# Reshaping a minibinder against a Streptomyces helix-turn-helix protein

Target sequence: MPLRTNGPEIRRRRELTGMNQAELAKTIGYAPAYVSQIENGNVNAGPRFHRKVAGALGCDVVDITAGALPWGTVGRTYTKAPAA

Starting minibinder: SLEDIVKDALKDGMSKEEILMIGIETIDKTMTALGTSDTTRNTTITNLINITNKLAPGDGDDDVDHEEAVKAAKDPKSPDGRFARRIAAIAAAA

The target was a helix-turn-helix domain-containing protein from Streptomyces, or possibly one domain of it. Helices 2 and 3 of the 94-residue binder lay against target Y30, A31, A33, Y34, Q37, N42 and V43. An acidic binder loop reached target N44, R48 and R51, while binder H66, in helix 4, hydrogen-bonded to the backbone of target G29 and A31.

All structures and binding outcomes here were predicted from models, not measured. Each mutant was built on, and compared with, the current lead, meaning the best design up to that point.

## 1. P57F + D65Y

The loop substitutions P57F + D65Y were predicted to diminish binding. Position 57 made no lasting contact in either form. Y65 still lay against target R48 and also reached K52, but removing a negative charge beside these basic residues may have cost more than the ring added.

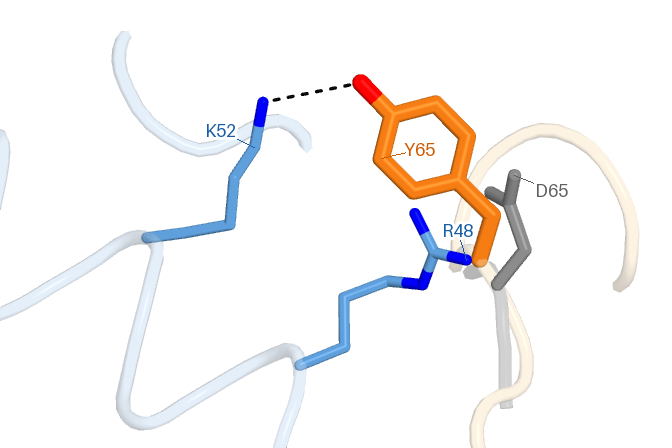
Binder D65Y beside target R48 and K52, with the old side chain gray, the new one orange and target residues blue. Each close-up shows one of several predicted models, with close polar atoms joined by dashes; the description keeps to bonds found in a majority of the models.

## 2. E25Q + I45V + G58T

E25Q + I45V + G58T ranked about level with the lead and was not kept. Q25 in helix 2 still touched target A31, V45 in helix 3 still met target Q37, and loop position 58 stayed unengaged. Binder D63 gained a backbone hydrogen bond with target R48, while binder I49 lost target N42. The charge at position 25 appeared dispensable.

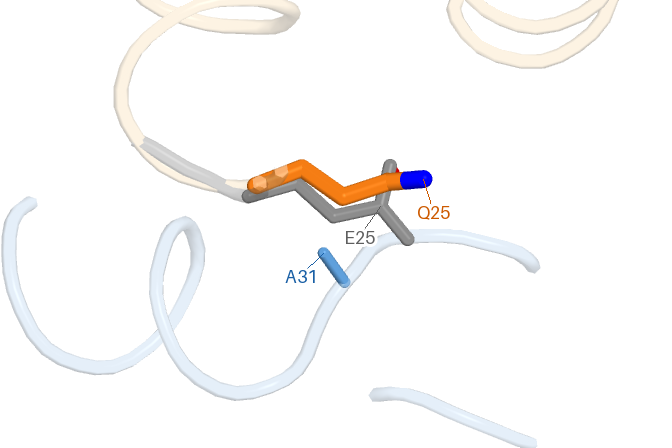
Binder E25Q next to target A31.

## 3. E17D + I24D

E17D + I24D, both in helix 2, was predicted to be very harmful. E17 had only grazed the target, whereas I24 had nestled against target A33, Y34 and Q37. The mutant could not be placed reliably, plausibly because burying a carboxylate on that largely nonpolar patch strips away its water without compensation.

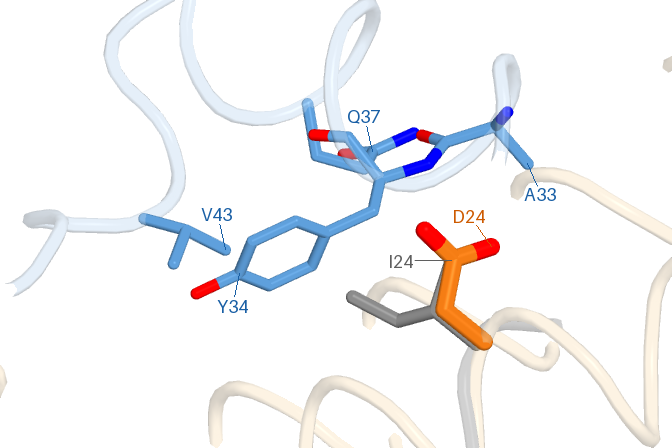
Binder I24D laid onto the earlier design's pose, with target A33, Y34, Q37 and V43.

## 4. E17D + I24M + D61T

The mutant E17D + I24M + D61T ranked worse. D17 stayed peripheral, M24 kept the isoleucine's partners, and loop residue T61 gained contacts with target N44 and A45. However, the binder shifted, losing packing against target Y30, A31 and N42. The longer methionine may have reseated helix 2, though its effect was not isolated.

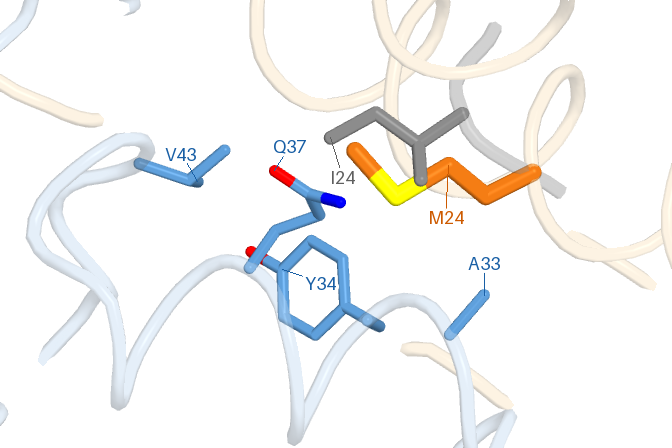
Binder I24M among target A33, Y34, Q37 and V43.

## 5. I49W

I49W alone was predicted to diminish binding sharply. The helix 3 isoleucine had fitted against target Q37, N42 and V43, and with tryptophan no dependable binding arrangement emerged. The rigid indole was probably too large for this space.

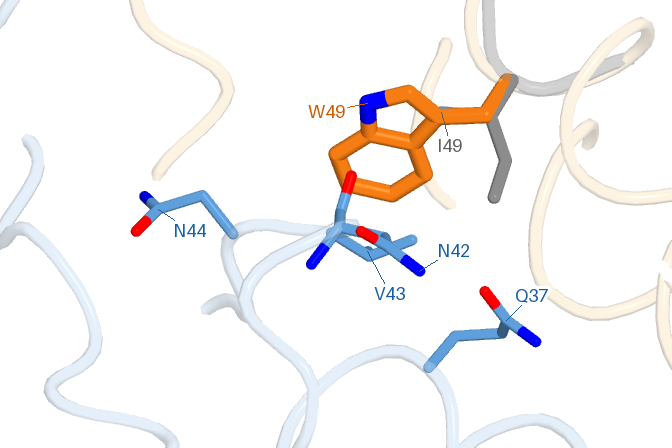
Binder I49W superimposed on the earlier design's pose, with target Q37, N42, V43 and N44.

## 6. M21Q + E25D

M21Q + E25D was predicted to be harmless but no improvement, so the lead stood. In helix 2, Q21 kept the methionine's contact with target Y34 but lost Y30, and D25 still met target A31. Binder H66 lost its hydrogen bond to target G29. Glutamine, also long and flexible, seemed an adequate stand-in for methionine.

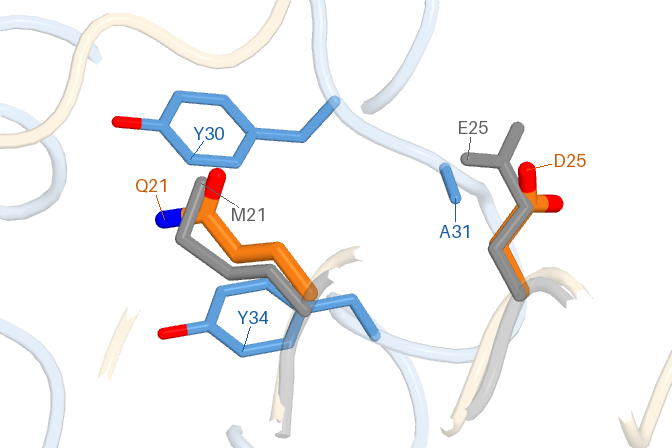
Binder M21Q + E25D with target Y30, A31 and Y34.

## 7. L20N + E25F + D65V

L20N + E25F + D65V ranked far worse. L20 had brushed target Y34 and V43, E25 had met target A31, and D65 had rested on target R48. The mutant's placement was too uncertain to interpret. A polar residue at 20, an exposed ring at 25 or lost charge at 65 could each have contributed.

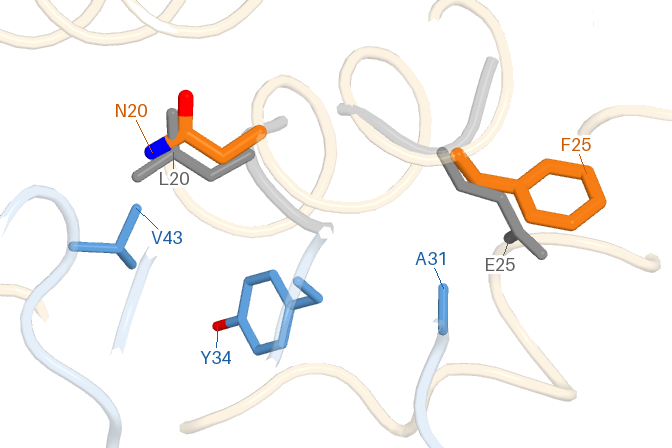
Binder L20N + E25F with target A31, Y34 and V43.

## 8. I45T + V64K

Predicted binding hardly changed with I45T + V64K, which was not adopted. T45 preserved the contact with target Q37, and loop residue K64, like the valine, only skimmed target Y30 and R48. Binder D63 gained a backbone hydrogen bond with target R48. Isoleucine, valine and threonine all branch at the beta carbon, which may explain their interchangeability at 45.

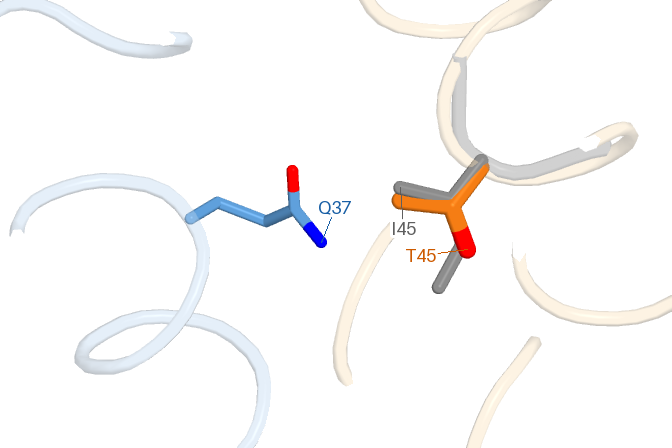
Binder I45T against target Q37.

## 9. H66Y

H66Y was predicted to be harmless, and the lead kept its histidine. Tyrosine lost the hydrogen bond to target G29 but retained the one to the A31 backbone and lay against Y30 and A31. Another ring bearing a polar group could apparently do much the same job.

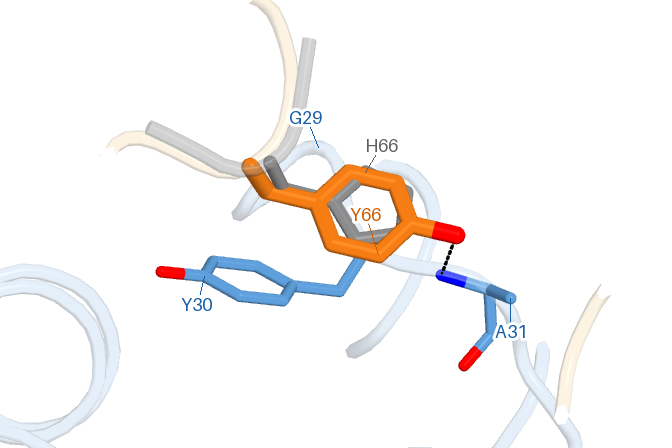
Binder H66Y beside target G29, Y30 and A31.

## 10. D28P

The D28P mutant was predicted to bind more weakly. Aspartate had rested against target A33, which proline scarcely reached. Proline also lacks the backbone NH used in helical hydrogen bonds, so it may have distorted helix 2.

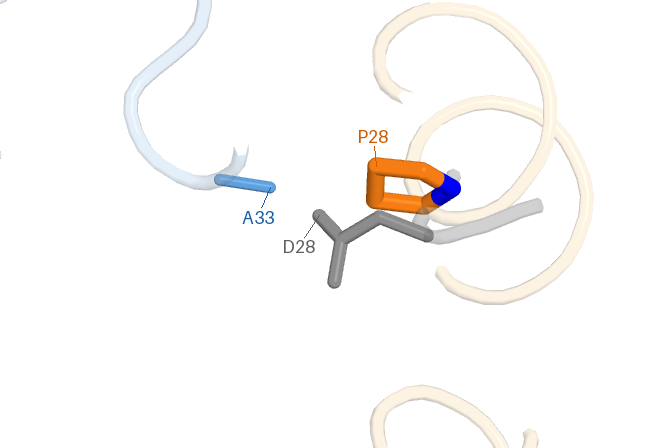
Binder D28P near target A33.

## 11. M21T + E68D

A large drop in predicted binding followed M21T + E68D. M21 had spanned target Y30 and Y34, while E68 in helix 4 had no regular target partner. No credible complex emerged. Since glutamine had been tolerated at 21, threonine may have been too short or too branched, although E68D could share the blame.

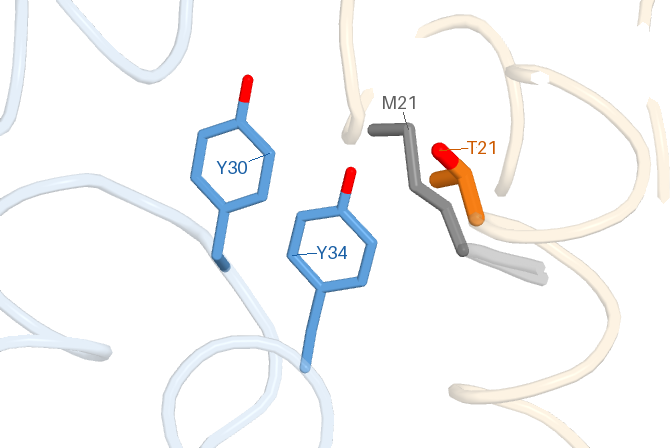
Binder M21T with target Y30 and Y34.

## 12. P57G + H66D

P57G + H66D was predicted to be harmful. Position 57 again stayed unengaged, while D66 gave up the histidine's packing on target Y30 and its hydrogen bonds to G29 and A31. Losing that anchor was a likely cause, though glycine may also have loosened the loop.

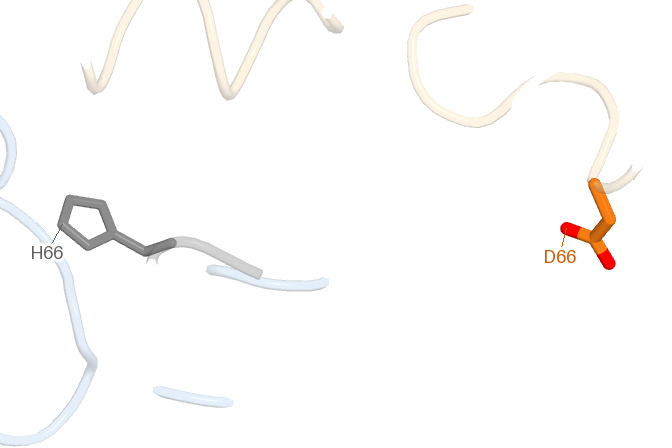
Binder H66D, with the old binder laid onto the new pose and no target residue near enough to draw.

## 13. A56L + D59E

A56L + D59E was predicted to boost binding and became the current lead. Loop position 56 made no lasting target contact before or after. E59 kept the aspartate's contact with target N44 and also reached P2. Its extra methylene plausibly supplied that reach without changing the charge, though a contribution from L56 could not be excluded.

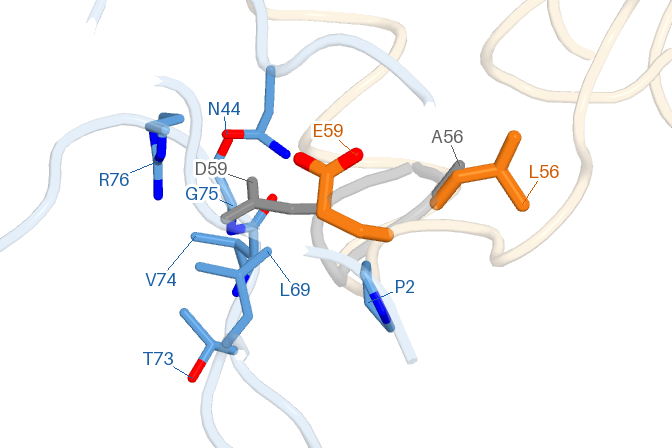
Binder A56L + D59E with target P2, N44, L69 and T73 through R76.

## 14. L20V + E25S + H66A

L20V + E25S + H66A ranked worse than the new lead. V20 kept target V43 and added Y34, but S25 nearly lost target A31. A66 still touched target Y30, yet lacked the hydrogen bonds to G29 and A31. As in mutant 12, losing those bonds may have mattered.

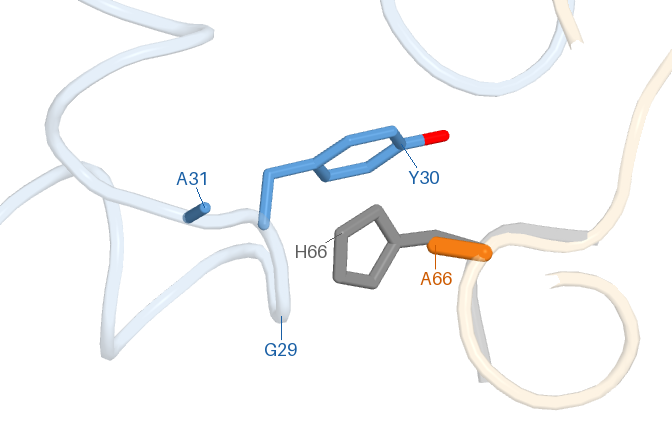
Binder H66A beside target G29, Y30 and A31.

## 15. D80P

D80P was predicted to be helpful and was carried forward. Neither residue at this helix 5 position engaged the target consistently, so the contacts did not explain the gain.

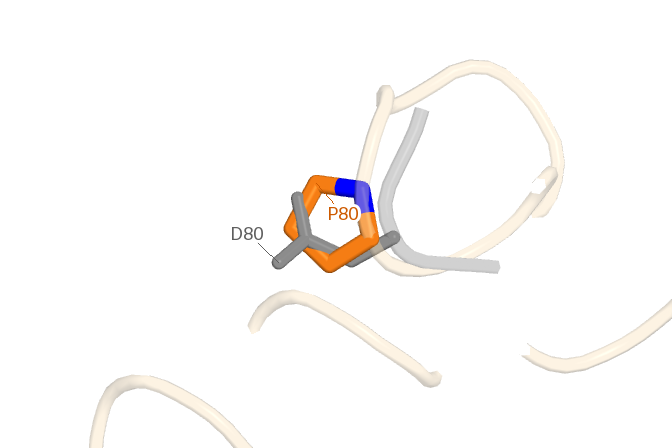
Binder D80P, with no target residue close enough to show.

## 16. E59D + V64D + E67N

E59D + V64D + E67N was predicted to bind much more weakly. Shortening residue 59 kept target P2 but lost N44. Position 64 remained at the fringe of target Y30 and R48, as did position 67, in helix 4, near target G29. The lost reach at 59 was the most visible explanation, though not an isolated one.

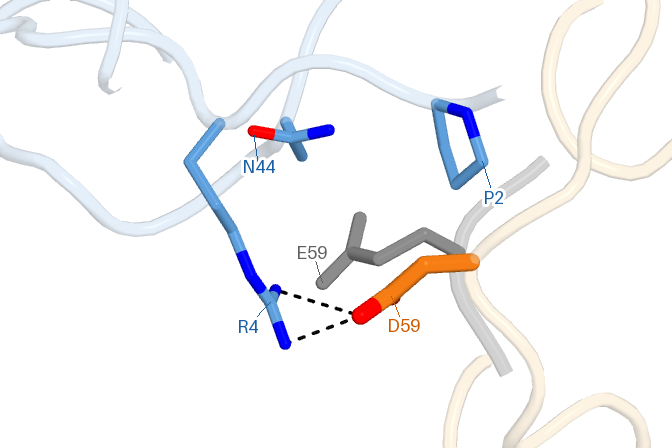
Binder E59D with target P2, R4 and N44.

## 17. E17D + G60L + D62E

E17D + G60L + D62E ranked better and took over as the current lead. D17 lost a hydrogen bond that E17 had by then formed to the backbone of target G46. In the loop, G60 had only grazed target P2, whereas L60 settled against target G46, and position 62 stayed marginal.

Binder D63 traded its salt bridges with target R48 and R51 for hydrogen bonds to the backbone of G46 and F49. Backbone NH groups at the start of a helix suit a carboxylate, so the substitutions together may have seated the loop better.

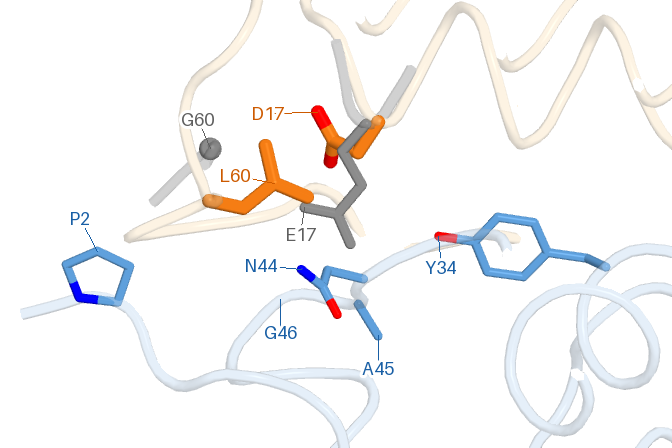
Binder E17D + G60L with target P2, Y34, N44, A45 and G46.

## 18. E25P + E59D

E25P + E59D was predicted to be strongly harmful. P25 still touched target A31, but D59 kept only target P2, losing the glutamate's packing and hydrogen bond with N44. Binder L60 and D63 also lost interactions with target G46, and binder D61 lost target P2. This suggested that E59 braced the loop, although proline may also have strained helix 2.

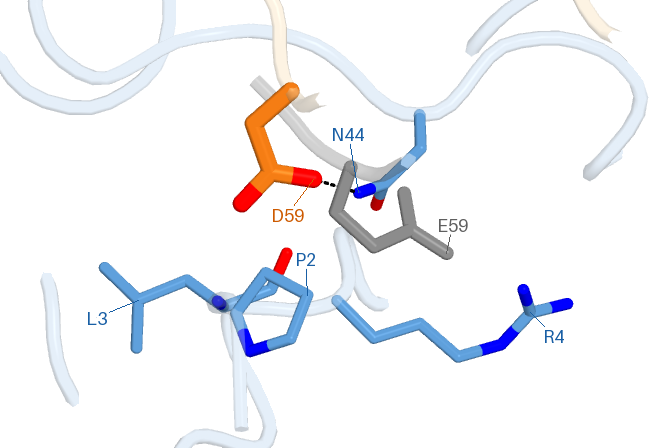
Binder E59D with target P2, L3, R4 and N44.

## The final design

The best design was mutant 17, which carried E17D + A56L + D59E + G60L + D62E + D80P. It ranked far better than the start, and its interface was predicted with confidence.

Final sequence: SLEDIVKDALKDGMSKDEILMIGIETIDKTMTALGTSDTTRNTTITNLINITNKLLPGELDEDVDHEEAVKAAKDPKSPPGRFARRIAAIAAAA

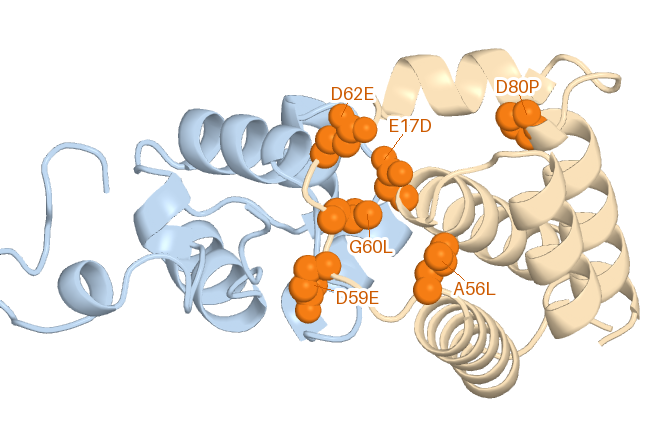
The final complex, with the target pale blue, the binder pale orange and side chains that differ from the start as orange spheres.

## What this target wants from a binder

On the binder's helices, the predictions favored keeping I24 against target A33, Y34 and Q37, and I49 against target Q37, N42 and V43. Binder position 21 appeared to need a long, flexible side chain beside target Y34. Position 66 suited histidine or tyrosine, rings able to hydrogen-bond to the backbone of target A31. Position 25 tolerated glutamine or aspartate, and 45 accepted valine or threonine.

In the binder's loop, the favored arrangement had E59 spanning target P2 and N44, L60 on target G46, D63 bonded to the backbone of target G46, R48 and F49, and D65 paired with target K52. Away from the interface, proline was favored at binder position 80.

The predictions argued directly against tryptophan at binder position 49 and proline at 28. With less certainty, because the substitutions came in combinations, they also disfavored aspartate or methionine at 24, threonine at 21, proline or phenylalanine at 25, shortening E59, removing the charge at 65 and losing the ring at 66.